# Side-chain substitutions in a minibinder against CheY

The target is the chemotaxis protein CheY from Blastopirellula.

Target sequence: MTTANNESFAGTPVRPMRFLVIDDDRITRAILAEMLTPFGECDEAADADTGLRMILGANDDHKRYDVAFVDMIMPGSGGKDLLRALRSAEDEMGLAGSDGTKVVMITASRDSRSCVQAFMLGCESYVTKPFTSEQIESKLREIGTLAMA

Starting binder: SRRRRRLSREEREELEREERETLEKAKKKIQSHPDLFPNFDASKIKTPEDLFNYLLDDVFPDDDDDDDERQLLLDLFFELMRNYRRLFRRFFN

The predicted pose of the binder on its target:
Amino acid sequence: MTTANNESFAGTPVRPMRFLVIDDDRITRAILAEMLTPFGECDEAADADTGLRMILGANDDHKRYDVAFVDMIMPGSGGKDLLRALRSAEDEMGLAGSDGTKVVMITASRDSRSCVQAFMLGCESYVTKPFTSEQIESKLREIGTLAMA
Amino acid sequence: SRRRRRLSREEREELEREERETLEKAKKKIQSHPDLFPNFDASKIKTPEDLFNYLLDDVFPDDDDDDDERQLLLDLFFELMRNYRRLFRRFFN
């Protein structure tokens, strides 16, 4: 029997979050990845198919992404297409509900209908371009608190 | 979506009950915010598909002119409906 210290035994340790940024714009990806550095580690994908494979592969390992930031418009498959495929695959894997990867859409400003459609497809929130560190931190605080449970 | 996983009859019935309860809670939340949700008639909303159609037809119609007020309403929509988004997952397959 090993007994650790008796402080904070009831609490769950806080661990850094794991992020994925899926956006075909290299500059936007780099900026967002840098803004996420204080909160965890961030991987990047330049297109929807690659991003989807990374999320699903991480689910097979104990390296699941806590949050994926997904650009709404990308050449070929867009962010809503990715979200639809991801949620379908998660359902087949039995990861419905809170066990799936949280998705935050990255969108051009003033596209409320697309954001509502993405919400209905299963995204958690959205951020509009151009975004600030404060906006990203605000979104993470909401989602990070849920992800730390 | 809808495919699945084998569930017991009891599990299926519980999920359906939870969905019905979640839909009723969402309808009450919407009724309490008439400034955000125009023309809402709870008696016409029997399924999540009914709610989906209302939201896209009446609240966020296909309209390219979004302004700062519309953006604030979108933020409020996400906040108010966060706990109800699973109602719509089965609608898209």
């Amino acid at each position: 029997m090993t007994t650790a210290n008796n402080e904070s035994f009831a609490g769950t340790p806080v661990r850094p979050m794991r992020f994925l940024v899926i956006d075909d714009d290299r500059i936007t990806r780099a900026i967002l990845a840098e803004m996420l550095t204080p909160f965890g580690e961030c991987d990047e994908a330049a297109d929807a198919d690659t991003g989807l494979r990374m999320i699903l592969g991480a689910n097979d390992d104990h390296k699941r992404y806590d949050v994926a930031f997904v650009d709404m418009i990308m050449p070929g498959s867009g962010g809503k297409d990715l979200l639809r495929a991801l949620r379908s695959a998660e359902d087949e894997m039995g990861l419905a509900g809170s066990d799936g990867t949280k998705v935050v859409m990255i969108t051009a400003s003033r596209d409320s209908r697309s954001c509502v459609q993405a919400f209905m497809l299963g995204c958690e929130s959205y951020v509009t371009k151009p975004f600030t560190s404060e906006q990203i931190e605000s979104k993470l605080r909401e989602i990070g608190t849920l992800a730390m449970a | 979506s809808r495919r699945r996983r084998r569930l017991s009859r009891e599990e299926r019935e519980e999920l359906e009950r939870e969905e019905r309860e979640t839909l009723e809670k969402a309808k009450k939340k919407i009724q309490s915010h008439p400034d955000l949700f125009p023309n809402f008639d709870a008696s016409k909303i029997k399924t999540p598909e009914d709610l989906f159609n209302y939201l896209l037809d009446d609240v966020f119609p296909d309209d390219d002119d979004d302004d700062d007020e519309r953006q604030l309403l979108l933020d409020l929509f996400f906040e108010l409906m966060r706990n109800y988004r699973r109602l719509f997952r089965r609608f898209f397959n």

All structures here are computed, and every effect on binding is judged from those predictions, not measured.

1. Hypothetically, would L55V with F77R weaken or strengthen this binder's hold on the target? Result: the predicted hold is far weaker. In the starting design, our first template, L55 in helix 2 rests on target M120, and F77 in helix 3 on target V116 and F119. The variant cannot be placed on the target reliably. A shorter side chain at 55 and a charged one at 77 probably suit this greasy surface poorly.

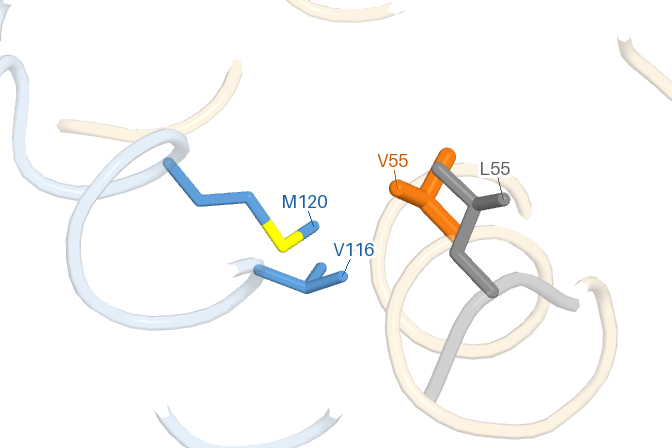
L55V near target V116 and M120, with the old side chain gray, the new one orange and target residues blue. These views use one predicted model apiece and draw its polar contacts as dashes; the text follows the consensus of the predictions, so the two can differ.

2. Do A26Q and F92L compromise recognition of the target? Result: yes, predicted recognition suffers. Position 26 in helix 1 makes no lasting contact either way. In helix 4, F92 covers target M120 and L121, whereas leucine reaches only M120. That reduced coverage is the likelier cause, though binder contacts shift elsewhere too.

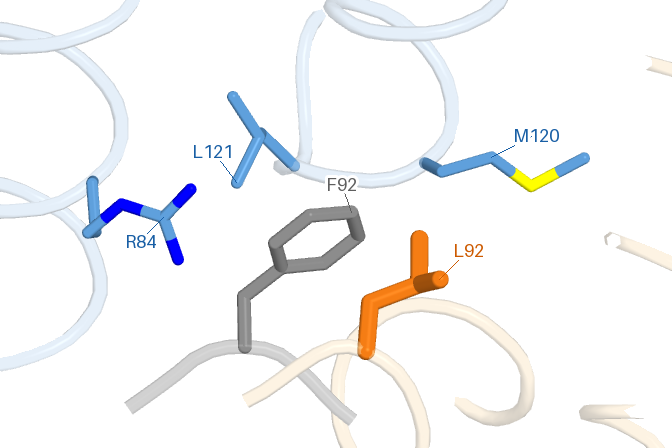
F92L with target R84, M120 and L121.

3. Would swapping the template for the D67Y, D75F variant improve our hit? Result: no, a predicted setback. The backbone of loop residue D67 hydrogen-bonds to target R110, a contact that disappears with tyrosine. D75 in helix 3 hydrogen-bonds to target Y126, which phenylalanine merely grazes. The rings seem to offer little in exchange for those bonds.

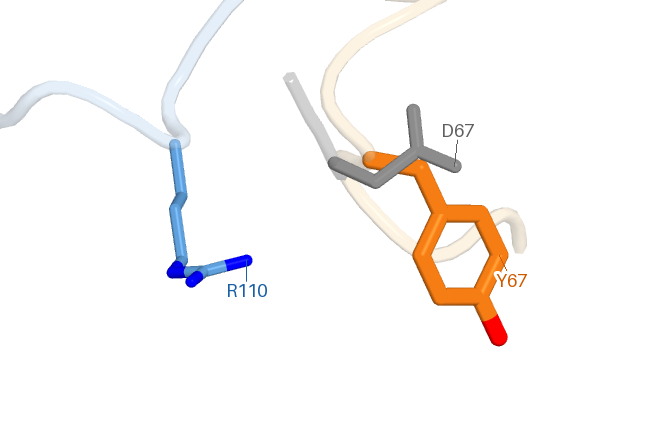
D67Y beside target R110.

4. Are L56A and L74M likely to harm binding? Result: yes, the predicted harm is large. L56 in helix 2 lies across target R113, V116, Q117 and M120; alanine keeps only the backbone hydrogen bond to R113. In helix 3, methionine retains L74's contacts with target S112, C115 and Y126 and adds V116. This points toward the missing L56 side chain, without isolating it.

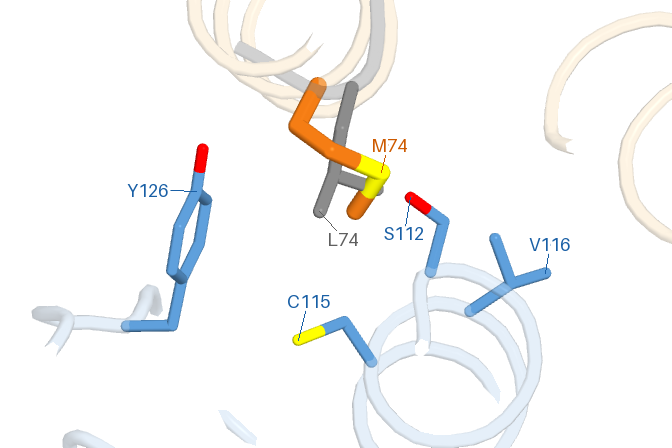
L74M among target S112, C115, V116 and Y126.

5. Quick sanity check on R70Q with F92Y: gain, loss or wash? Result: a predicted gain. Position 70 in helix 3 only brushes target S112, before and after. Tyrosine at 92 keeps an aromatic ring on target L121 and trades M120 for packing and a hydrogen bond with Q117. Its hydroxyl may help, as may shedding the charge at 70. This variant becomes the template.

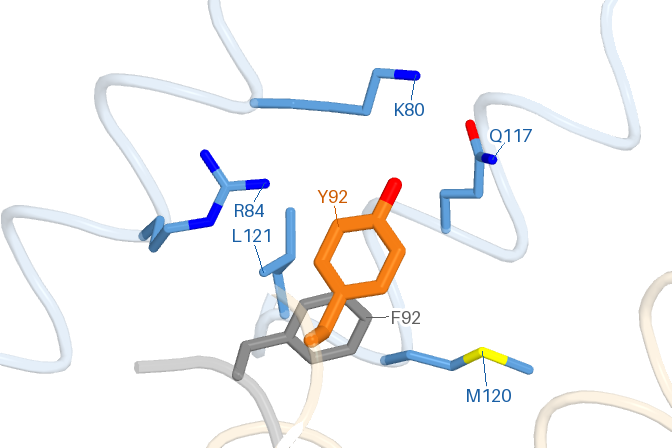
F92Y with target Q117, M120 and L121.

6. Does the F60L, Y92V variant still hold onto the target as well as before? Result: no, its modelled hold is far weaker. Loop residue F60 packs against target S112 and V116 and makes a backbone hydrogen bond to R113; leucine keeps only V116. Valine at 92 retains target L121 but loses Q117. Both smaller side chains appear to leave surface uncovered.

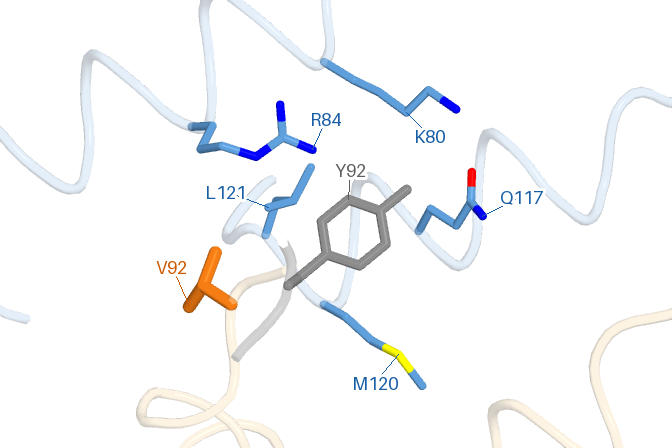
Y92V with target Q117, M120 and L121.

7. Hypothetically, would Q70F with L74P leave this binder worse at gripping the target, or better? Result: far worse in the prediction. Phenylalanine at 70 finds no stable partner. Proline at 74 keeps target Y126 but loses S112 and C115, and binder D66 gives up a hydrogen bond to S112. Proline lacks the backbone NH that helices rely on, so it may distort helix 3 as well.

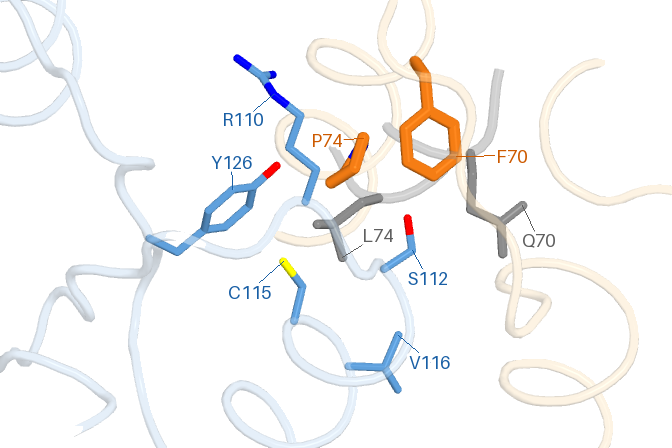
L74P and Q70F near target R110, S112, C115 and Y126.

8. Do F52Y and R85Q compromise recognition? Result: no, predicted recognition improves. Either ring at 52, in helix 2, rests on target M120. In helix 4, R85 forms a salt bridge with target E124. Glutamine gives that up but hydrogen-bonds to the backbone of target F119 and C123, still packing against F119 and G122. An amide suits exposed backbone, which may explain the gain, though F52Y could contribute. Both substitutions join the template.

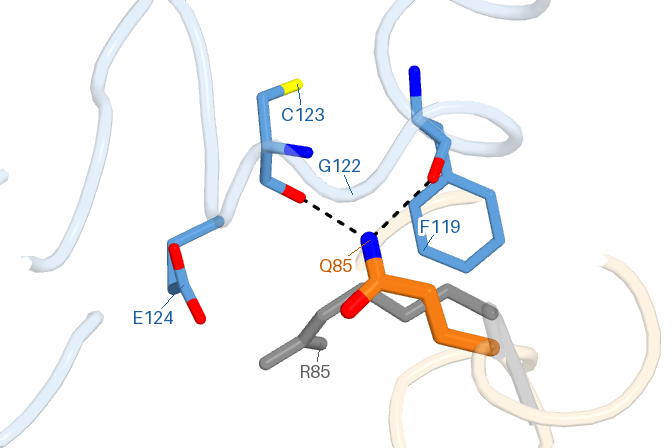
R85Q with target F119, G122, C123 and E124.

9. Would trading the template for the L74K, M81T variant improve our hit? Result: no, a large predicted setback. In helix 3, L74 sits against target S112, C115 and Y126, and M81 against F119. The variant yields no trustworthy binding arrangement. Lysine's charge and threonine's short, polar side chain both seem poor replacements for this nonpolar packing.

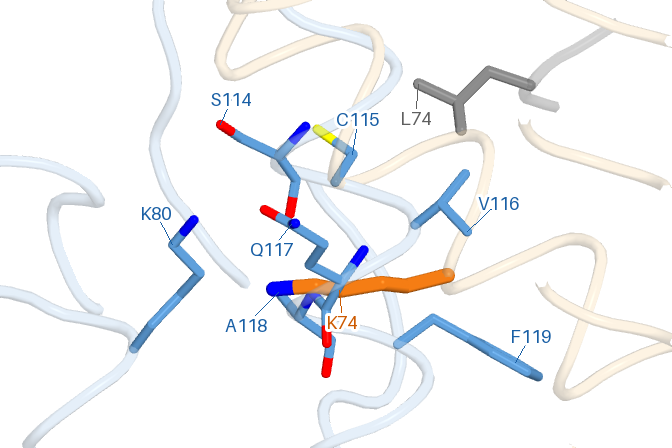
L74K laid onto the template's pose, near target C115, V116 and F119.

10. Is D62T with N83P likely to be harmful? Result: no, it is predicted to be neutral. Loop residue D62 leans on target R113, which threonine hardly reaches, while position 83, also in a loop, has no persistent contact in either form. The D62 contact looks dispensable. The template stays.

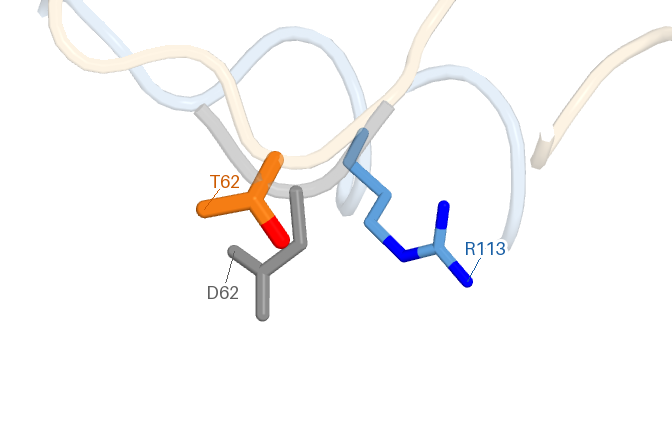
D62T beside target R113.

11. A quick check on R9P with N39G: gain, loss or wash? Result: a computed wash. Neither position 9 in helix 1 nor position 39 in a loop engages the target, before or after, which probably explains the tolerance. The template is unchanged.

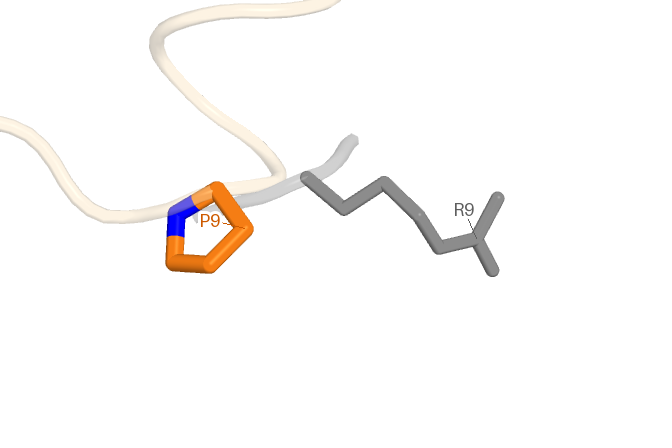
R9P, with no target residue close enough to draw.

12. Does the P48S, N83P variant hold on as well as the template? Result: yes, about as well in the model. Position 48 in helix 2 and position 83 form no lasting target contacts with either side chain. Binder D66 adds packing against target S112 without evident benefit, and neither substitution is kept.

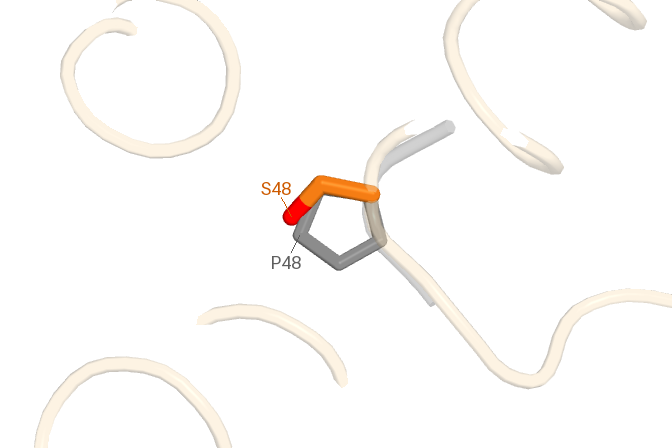
P48S, with no target residue close enough to draw.

13. Hypothetically, would Q70T with F88W loosen or tighten the binder's grip on the target? Result: neither, by prediction. Threonine skims target S112 just as glutamine does. In helix 4, tryptophan takes over F88's contact with target M120, so there seems to be room for a larger ring but no reward for it. The template stands.

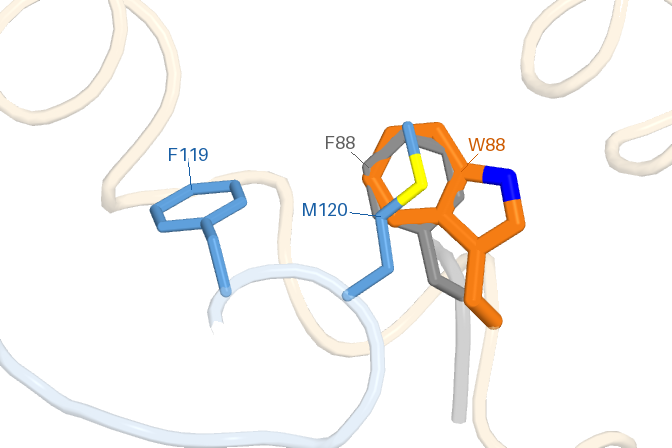
F88W with target F119 and M120.

14. Do F78K and F88Y compromise recognition? Result: yes, severely in the prediction. F78 in helix 3 spreads over target C115, F119 and the stretch from C123 to Y126, while F88 touches M120. No dependable complex emerges for the variant. Replacing such a broadly packed ring with a flexible, charged chain is the likelier culprit, though F88Y may add to the damage.

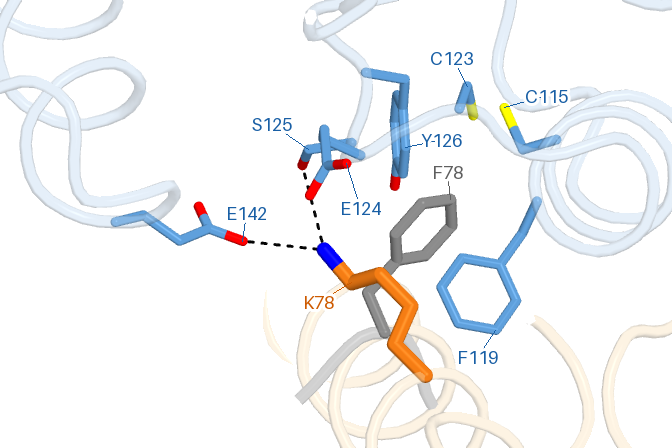
F78K among target C115, F119 and C123 through Y126.

15. Would switching to the F88Y, Y92W variant improve our hit? Result: no, a predicted setback. Tyrosine at 88 stays on target M120, so it does not by itself prevent a complex from being modelled. In the current template, Y92 touches target M120 and L121, with no hydrogen bond to Q117; tryptophan keeps only L121. The bulkier ring may fit less well, or the added hydroxyl at 88 may be unwelcome.

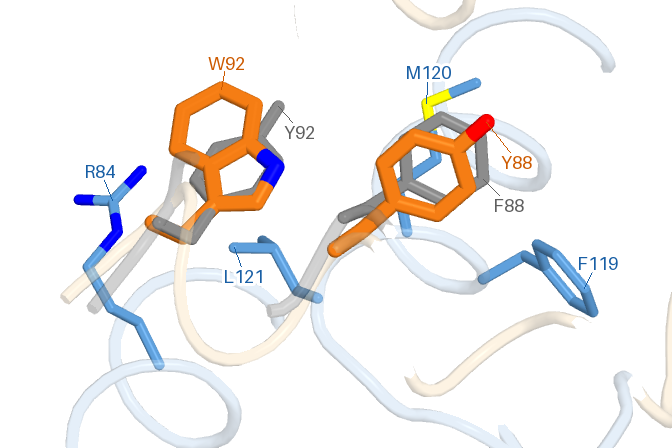
Y92W and F88Y near target F119, M120 and L121.

16. Are Q71D and Q85N likely to harm binding? Result: yes, the predicted loss is large. Q71 in helix 3 hydrogen-bonds to target S112; aspartate instead forms a salt bridge with R110, and binder D66 stops packing there. Asparagine at 85 keeps the bond to target C123's backbone but loses the one to F119, along with the G122 contact. Both side chains may simply be too short for their original partners.

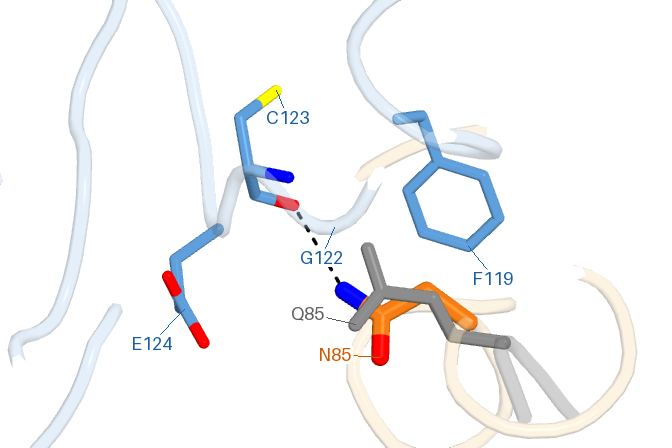
Q85N with target F119, G122, C123 and E124.

The best design overall is variant 8, which carries F52Y, R70Q, R85Q and F92Y. It is predicted to bind better than the start, with a confidently modelled interface.

Final binder: SRRRRRLSREEREELEREERETLEKAKKKIQSHPDLFPNFDASKIKTPEDLYNYLLDDVFPDDDDDDDEQQLLLDLFFELMRNYQRLFRRFYN

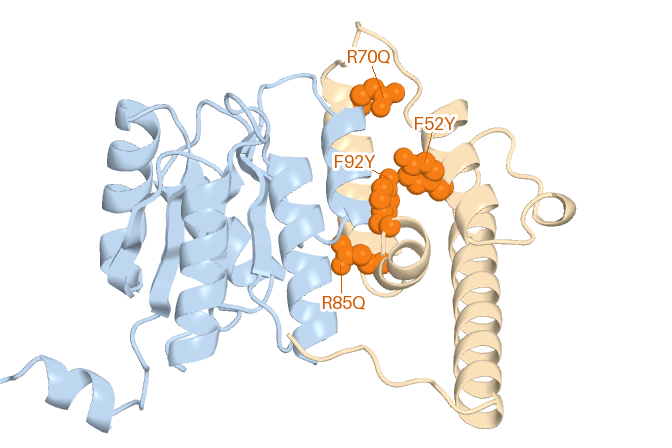
The final complex, with the target pale blue, the binder pale orange and side chains that differ from the start as orange spheres.

So what does this target want? Substitutions came in pairs, so lessons about single positions are inferences. The predictions favor generous hydrophobic cover of the target helix bearing C115, V116, F119, M120 and L121. The binder supplies it with leucines at 55, 56 and 74, phenylalanines at 60, 77 and 78, and methionine at 81. Aromatic rings complete the cover: tyrosine at 52 and 92, and phenylalanine or tryptophan at 88.

Around that core, the models favor polar side chains that reach their partners: binder D66 and Q71 for target S112, D75 for target Y126, and Q85 for the backbone of target F119 and C123. A salt bridge is no guarantee, since one variant improves while losing one and another worsens while gaining one.

The predictions argue against shrinking the core side chains, putting charges at 74, 77 or 78, placing proline at 74, shortening the glutamines at 71 and 85, or trading the aspartates at 67 and 75 for rings. Binder positions 9, 39, 48, 62 and 83 tolerate the changes tried, with no predicted gain.